Q: The target is a START-like domain-containing protein from Flavobacteriaceae, with this sequence: MYILSKIIFHTTNQMNEKIKYELEFPIHASPSLLYQYISTPSGLSEWYADNVNSRGELFKFIWDGAEEQAKLLTKKSGERIKFRWIDDEDEPYYFEIRIQVDEITKDVSIMITDFAEEDEVEESKMLWENQISDLKQVLGSA

The starting nanobody, numbered sequentially rather than by an antibody scheme, is: QVQLVESGGGLVQPGRSLRLSCAASGYTVSLYPMAWYRQAPGKQRELVASITRRGSTNYADSVKGRFTISRDNGKNTVYLQMNSLKPEDTAVYYCNVGPLPYWGQGTQVTVSS

Structure prediction before any mutation:
């Protein structure tokens, strides 16, 4: 009885599971320039957040003076960077920004992998679209 | 259509409290950083308080310890609890969705004897 009741309580507390989704955004820029914008505090500050700071593998993303912290999980120079929000430390969730070059056309894309609750996935995709639009403007202006 | 409607303003005596509400439609408040700004006559709009997607907060020095920003995801609403109000808090208060260019119409707060 205790074990069953503990399982039921744990399942109830975990009802808001997040699902994985992926986005592709064609973008007109060199992969090396894109990598600087997706992988450095100064680059991310141009489009993703109002300001970004890092010390070691700890990144601080700031919006309107309030900060969220993420841990850098992995990066591959010139290709990708992956983070986990500190609040998700015991969970399998992350977000990843990856540069993809089509082998045939040589077209460049930004690939996003992220997690959201099922009923929030579509709005989360629209938020990424807005942020990538800001990135495209920064790159087009440069 | 994204809409933000501020409410809860009014005329109050110094030392009293008010709670402002920012009701959102057309978007989910838990997905965005949200902020309260205020603008007094003849002054620029200034940040008062902000809250991130994950609940981290920031406050202007002039309101720290007196004001509290919070969010109720079930009501899709962001609040500003304003305690120990001072005449200097007199302003129109606006809520804002951080990365998006959406502003409400504002709610007037007047702190006066």
């Amino acid at each position: 009885m205790y074990i069953l009741s503990k399982i039921i309580f744990h399942t109830t507390n975990q009802m808001n599971e997040k699902i994985k989704y992926e986005l592709e955004f064609p973008i007109h820029a060199s992969p090396s320039l894109l990598y600087q914008y997706i992988s450095t505090p100064s680059g991310l500050s141009e489009w993703y957040a109002d300001n970004v700071n890092s010390r070691g593998e700890l990144f601080k993303f700031i919006w309107d003076g309030a900060e969220e912290q993420a841990k850098l999980l992995t990066k591959k120079s010139g290709e990708r960077i992956k983070f986990r929000w500190i609040d998700d430390e015991d969970e399998p969730y992350y977000f990843e920004i990856r540069i993809q070059v089509d082998e045939i056309t040589k077209d460049v894309s930004i690939m996003i992998t992220d997690f959201a609750e099922e009923d929030e996935v579509e709005e989360s995709k629209m938020l990424w679209e807005n942020q990538i639009s800001d990135l495209k403007q920064v790159l087009g202006s440069a | 259509q994204v809409q933000l409607v501020e409410s809860g303003g009014g005329l109050v005596q110094p030392g009293r409290s008010l709670r402002l509400s920012c009701a959102a439609s057309g978007y989910t408040v838990s997905l965005y950083p949200m902020a309260w700004y205020r603008q007094a006559p003849g002054k620029q709009r200034e940040l008062v308080a902000s809250i991130t997607r994950r609940g981290s907060t920031n406050y202007a020095d002039s309101v720290k310890g007196r004001f509290t920003i919070s969010r109720d995801n079930g009501k899709n609403t962001v609040y500003l609890q304003m305690n120990s109000l001072k005449p200097e808090d007199t302003a129109v208060y606006y809520c804002n969705v951080g990365p998006l260019p959406y502003w409400g119409q504002g709610t007037q707060v007047t702190v006066s004897s």

A: Every structure and effect on binding here is computed, so treat each as a plausible estimate rather than a measurement.

Q: The first round makes Y32G in the binder's CDR1. What happens?

A: Y32 hydrogen bonds to target E123 and rests against E123 and L127. The variant ranks about level with the starting design, which remains the reference, meaning the best so far. Glycine makes no steady contact, but binder V2 and Y27 now meet target M126, and Y27 also meets L127. These contacts may offset the missing ring.

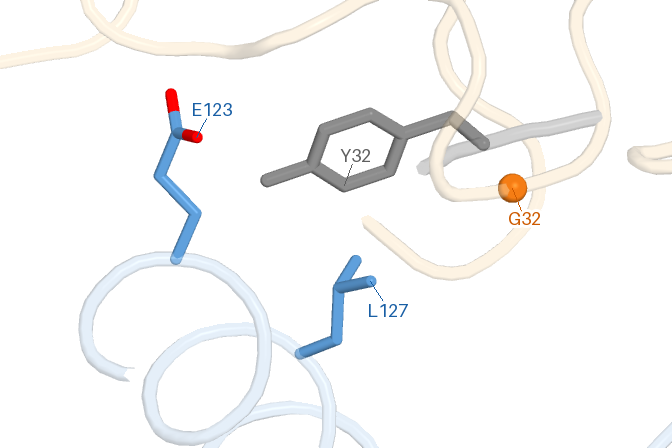
Y32G beside target E123 and L127, with the old side chain gray, the new residue orange and target residues blue. Dashes in these pictures mark polar contacts in a single prediction; a bond that most other predictions lack is treated as absent in the text.

Q: What about Y27E in CDR1 with G98V in CDR3?

A: Binder Y27 only grazes target E123, as G98 does target D64. The pair ranks far lower, with no reliable binding arrangement predicted. Glutamate may repel E123, or valine may crowd the surface around D64, but their effects cannot be separated.

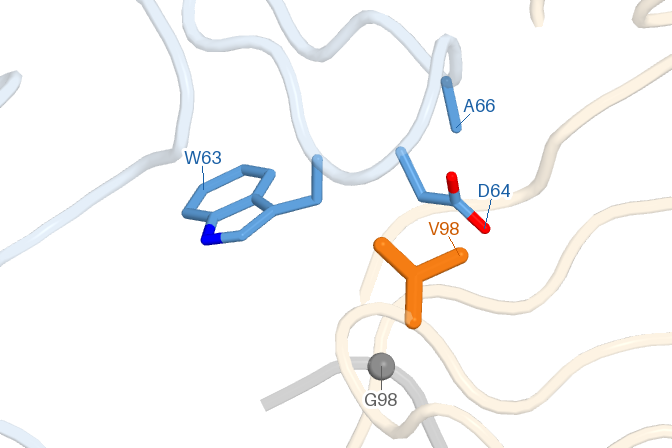
G98V with target W63, D64 and A66.

Q: How does S50Y in CDR2 fare?

A: Binder S50 lies against target D64 and hydrogen bonds to its backbone. With tyrosine, the design is expected to be a much weaker binder. Its placement becomes uncertain, perhaps because an aromatic ring cannot fit where the small serine sits.

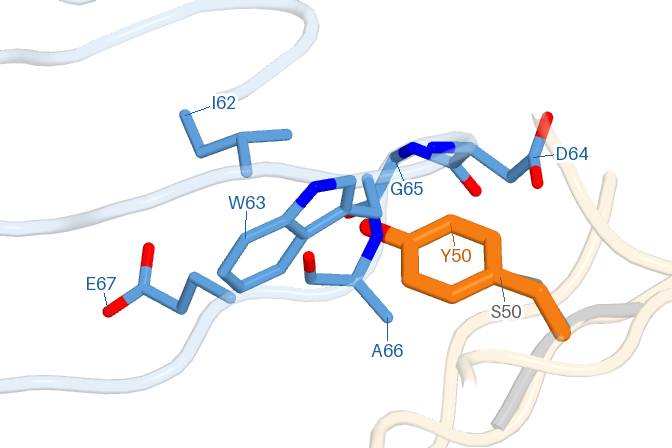
S50Y laid onto the reference pose, beside target I62 through E67.

Q: And S50E at the same position?

A: This replaces the same serine contact with target D64, and it is far inferior by the score. No dependable complex emerges. Glutamate is longer, cannot donate serine's hydrogen bond and brings negative charge toward an aspartate, any of which could matter.

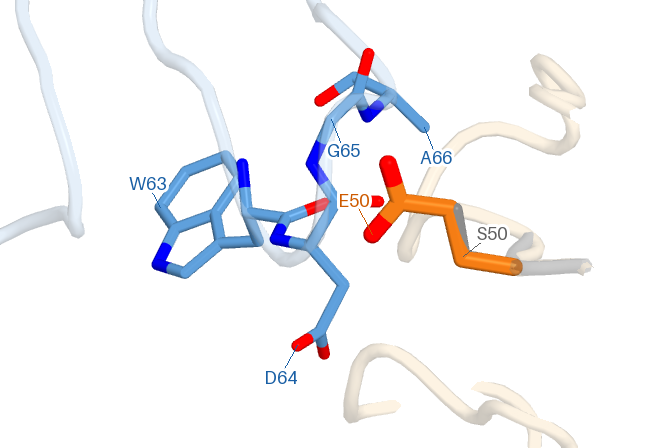
S50E overlaid on the reference pose, with target W63, D64, G65 and A66.

Q: What comes of L31F in CDR1 with L100F in CDR3?

A: Binder L31 sits against target E120 and E123, while L100 meets target N130. The variant ranks much lower and cannot be placed with confidence. One or both rigid rings may fit poorly along this largely helical surface.

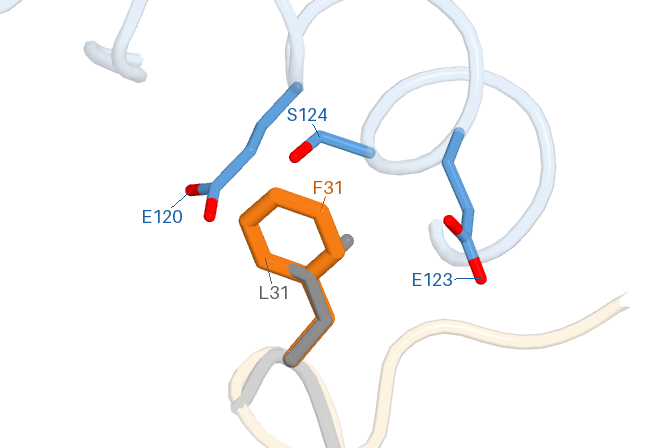
L31F laid onto the reference pose, near target E120, E123 and S124.

Q: What does R54H do in CDR2?

A: Binder R54 forms a salt bridge with target D88, leans on E68 and W85, and hydrogen bonds through its backbone to E68. It also lies near the target's like-charged K18. Histidine ranks lower. It touches and hydrogen bonds to target D87, while binder R53 takes over the backbone bond to E68 and the contact with W85. The salt bridge disappears, as do hydrogen bonds from binder T52 and S56 to target E68 and E67, respectively. Those losses plausibly outweigh the gains.

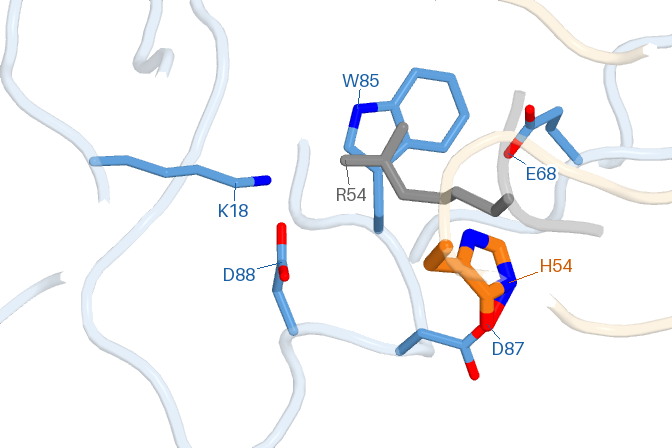
R54H among target K18, E68, W85, D87 and D88.

Q: What if L31F and S50E come together?

A: The original leucine contacts target E120 and E123, and the serine bonds to the backbone of target D64. This combination is much inferior by the score and has no trustworthy pose. S50E alone already ranks far lower, so the round says little about phenylalanine.

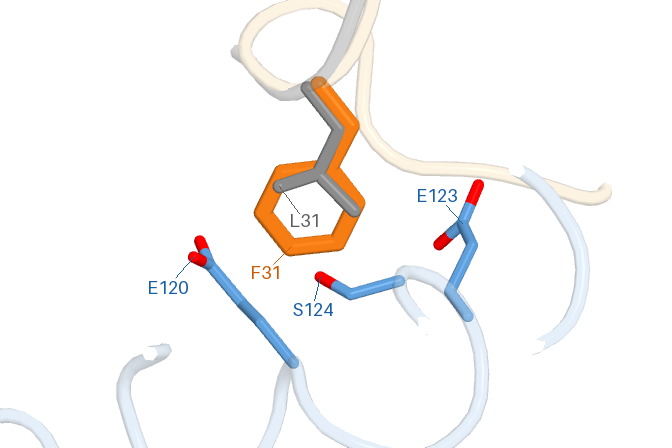
L31F from this pair, overlaid on the reference pose with target E120, E123 and S124.

Q: How about L31S with R54L?

A: These replace binder L31, against target E120 and E123, and binder R54, which reaches target E68, W85 and D88. Much weaker binding is expected, and the prediction settles on no clear arrangement. Reducing the packing surface in one loop while removing a positive charge from another may be too costly.

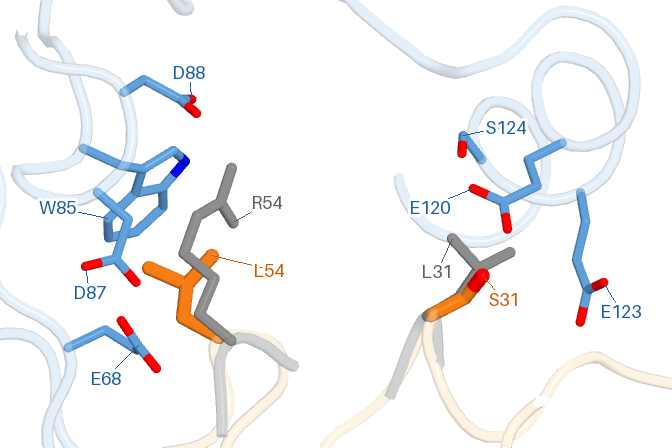
R54L and L31S laid onto the reference pose, with target E68, W85, D88, E120 and E123.

Q: What is the effect of R53L in CDR2?

A: Binder R53 makes only glancing contact with target L127. Even so, leucine ranks far lower, leaving the binder's position unresolved. That small contact does not explain the result, though arginine's charge may favor this acidic face of the target.

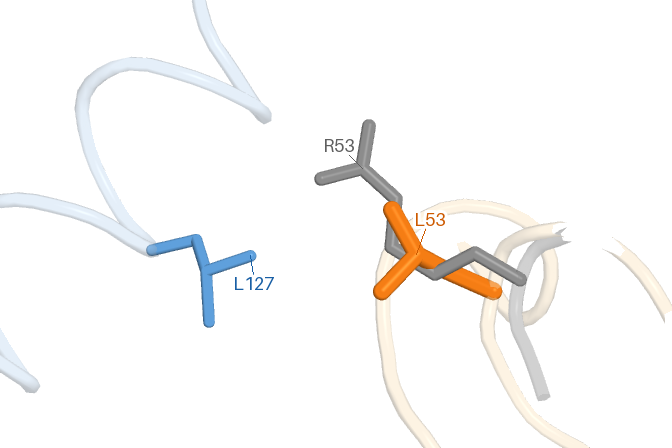
R53L beside target L127.

Q: What happens with Y27I in CDR1 and L100M in CDR3?

A: Binder Y27 brushes target E123, and L100 rests on target N130. The pair ranks higher and becomes the reference, so both substitutions carry forward. I27 still only brushes E123, and M100 scarcely reaches N130. Flexible methionine may settle more easily beside the helix, but the contacts offer no clear explanation, and neither substitution can take the credit alone.

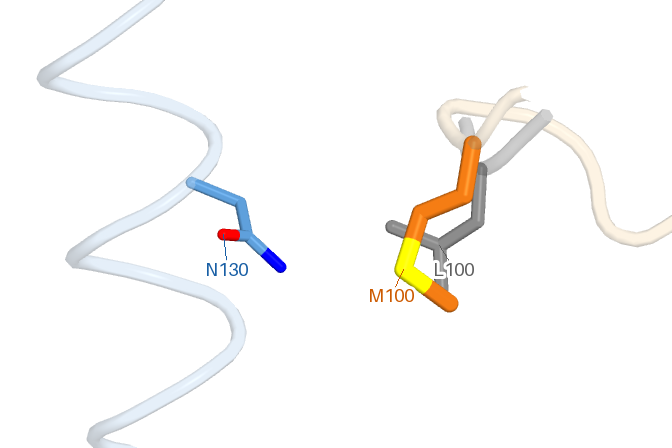
L100M beside target N130.

Q: On that reference, how does S50T do?

A: Binder S50 still touches target D64 and bonds to its backbone. Threonine is far inferior by the score. It keeps both interactions and adds contact with target A66, and binder S30 gains a hydrogen bond to target E120. However, binder A35 and L47 lose their packing with D64, and Y37 loses its hydrogen bond to it. An extra methyl group may be enough to disturb these neighbors. All three replacements for S50 are larger than serine, which suggests limited room.

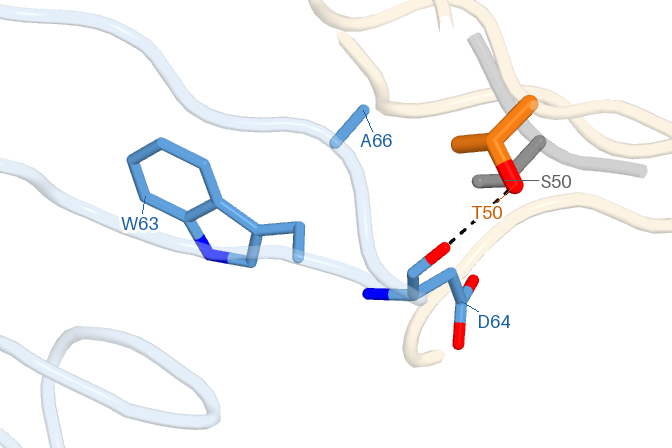
S50T with target W63, D64 and A66.

Q: What follows from P33L in CDR1 with N58R in CDR2?

A: Binder P33 lies against target W63. Binder N58 touches target G65 and A66 and hydrogen bonds to the backbone of D64. The variant is expected to be a stronger binder, and both substitutions join the reference.

The pose shifts. L33 spans target W63, A66 and E67, while R58 just skims Q69. Binder A35 and L47 leave target D64, as they do with S50T, but here framework Y37 trades its earlier D64 bond for bonds to the backbones of W63 and D64. Leucine's broader coverage of the target strands may help, although this round does not isolate it.

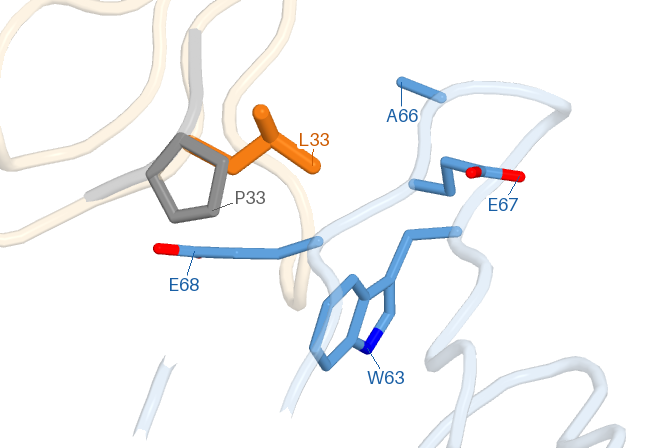
P33L with the earlier binder laid onto the new pose, beside target W63, A66, E67 and E68.

Q: How do T52Y and R53W fare together in CDR2?

A: In the shifted pose, binder T52 touches target E68 and hydrogen bonds to D87. Binder R53 now forms a salt bridge with target E68 and rests on W85. The aromatic pair ranks much lower, and no convincing complex is predicted. Two bulky rings may crowd this patch, and tryptophan cannot replace arginine's charge.

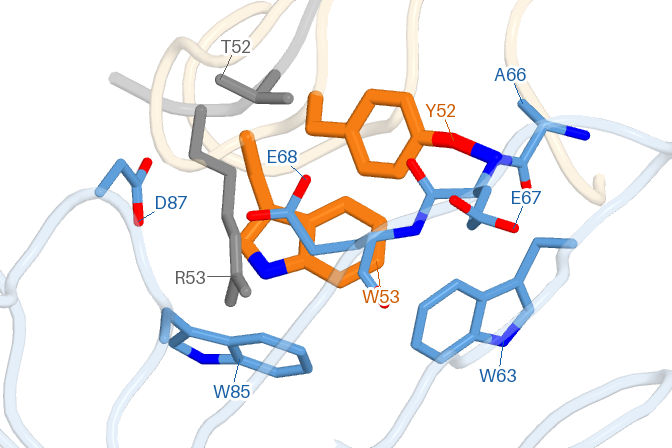
T52Y and R53W among target W63, A66, E67, E68, W85 and D87.

Q: What about G98A in CDR3?

A: Binder G98 hardly reaches target W63. Alanine is superior by the score and is kept in the new reference. It packs against W63, and neighboring binder P99 gains contact with target Q131. This substitution comes alone, so the gain belongs to it. Its methyl group probably fills a small gap beside the tryptophan and may also steady the loop.

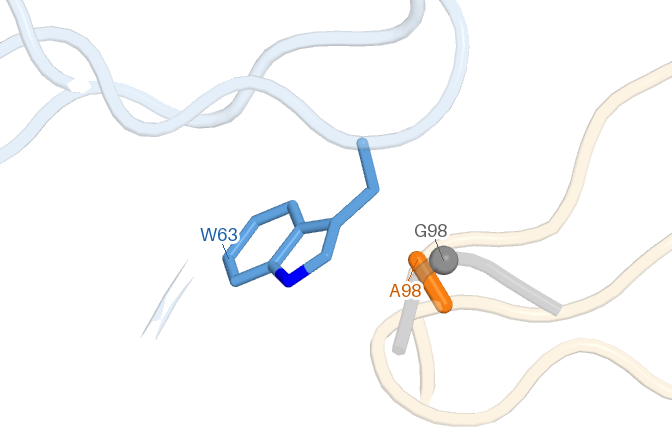
G98A beside target W63.

Q: What does L33A do in CDR1?

A: Binder L33 covers target W63, A66 and E67. Shortening it gives what is expected to be a much weaker binder. Alanine retains only W63. Binder Y37 swaps its backbone bonds for its earlier bond to target D64, and binder S50 regains its bond to that residue's backbone. This partial return to the starting contacts suggests that leucine's reach supports the shifted arrangement.

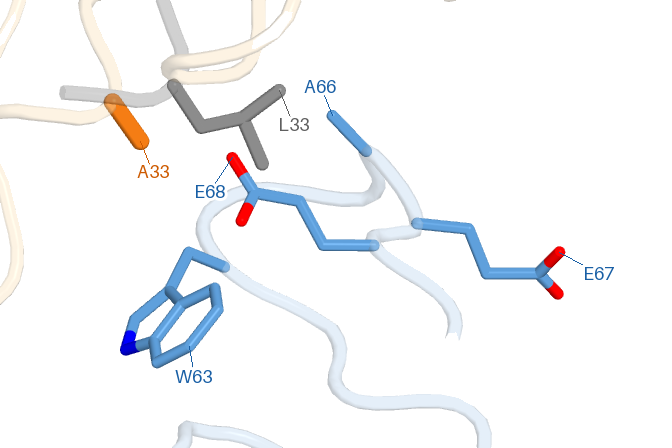
L33A with target W63, A66, E67 and E68.

Q: And L33F combined with A98R?

A: Binder L33 and A98 both touch target W63, with L33 extending to A66 and E67. The variant ranks far lower. F33 contacts target A66, E67 and E68 but leaves W63. R98 keeps W63 and forms salt bridges with target D50 and D64, while binder W103 loses contact with D64. Either larger side chain could upset the fit around W63, so new salt bridges do not guarantee a higher rank.

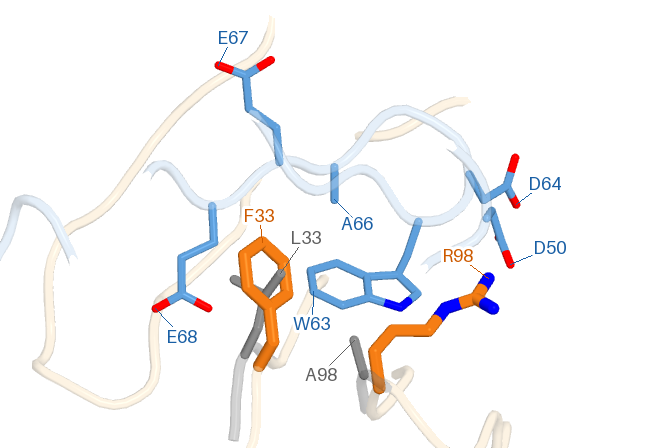
L33F and A98R among target D50, W63, D64, A66, E67 and E68.

Q: What results from G26Y in CDR1 with R54K in CDR2?

A: Binder G26 is at the fringe of target E123. Binder R54 now rests on target D87 and pairs with D88, still near K18. The ranking is essentially unchanged, and the reference stays. Y26 remains peripheral. K54 keeps the D87 and D88 contacts, adding a hydrogen bond to the backbone of D87 and a salt bridge with target E91. These additions may be worth little because water competes for such polar groups.

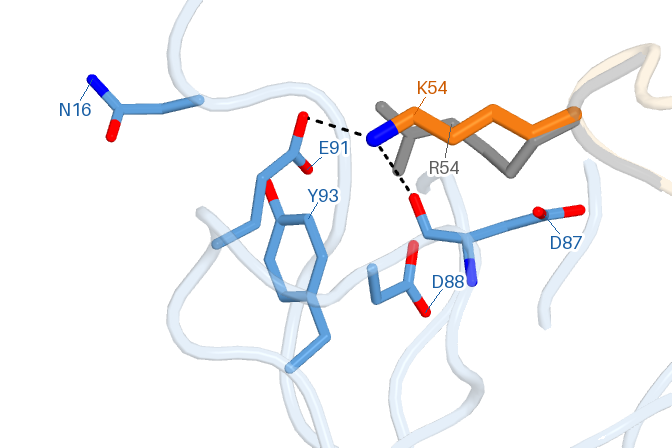
R54K with target N16, D87, D88, E91 and Y93.

Q: How does T52L with R54S turn out?

A: Binder T52 touches target E68 and bonds to D87, while R54 contacts target D87 and D88. The pair is about equal by the score and is not carried forward. L52 keeps the E68 contact, S54 hydrogen bonds to D87, and binder R58 loses its packing with target E67. The D88 salt bridge appears dispensable here, perhaps because serine supplies a polar contact without repelling K18. The lower rank of R54H may therefore reflect histidine itself or the earlier pose.

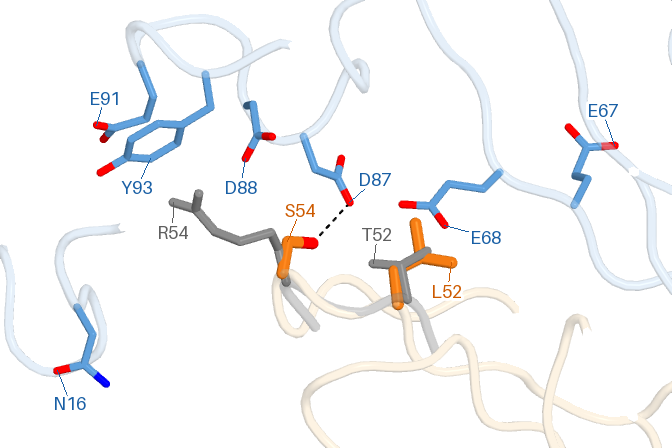
R54S and T52L near target E67, E68, D87, D88 and E91.

Q: Which design is best overall?

A: It carries Y27I, P33L, N58R, G98A and L100M. It ranks far higher than the start, and its interface is predicted with confidence. Its sequence is: QVQLVESGGGLVQPGRSLRLSCAASGITVSLYLMAWYRQAPGKQRELVASITRRGSTRYADSVKGRFTISRDNGKNTVYLQMNSLKPEDTAVYYCNVAPMPYWGQGTQVTVSS

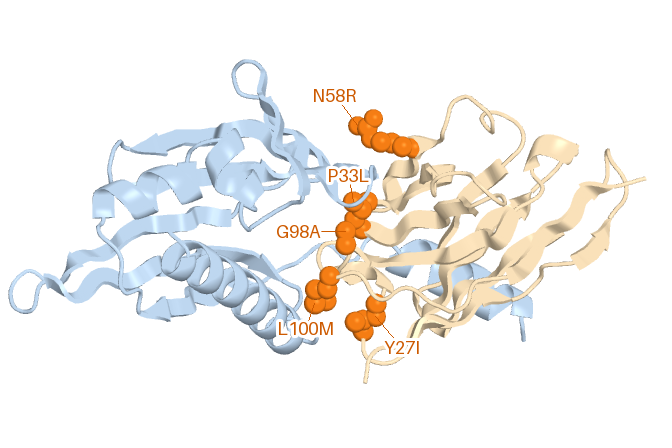
The whole final complex, with the target pale blue, the binder pale orange and side chains that differ from the start as orange spheres.

Q: What does this target want from a binder?

A: The predictions favor closely fitted nonpolar packing around target W63, supplied by binder L33, A98 and P99. The evidence is clearest for leucine over alanine at 33 and alanine over glycine at 98. The binder's framework contributes too, with Y37 bonding to the backbones of target W63 and D64, L47 against A66 and W103 against D64.

The surrounding acidic residues are met by polar and positive side chains. Binder R53 pairs with target E68 and R58 with E67, while T52 and S56 bond to target D87. On the helical side, binder T28 and Y32 bond to target E123 and S30 to E120, with L31 against both glutamates and M100 against target L127. Some contacts seem optional, since Y32G, G26Y with R54K, and T52L with R54S each leave the rank about level.

The predictions argue against enlarging binder S50 or replacing R53 with leucine, at least in the earlier pose. Aromatic rings at binder positions 31, 33, 52, 53 and 100, and residues larger than alanine at 98, also deserve caution, though that evidence comes only from paired substitutions.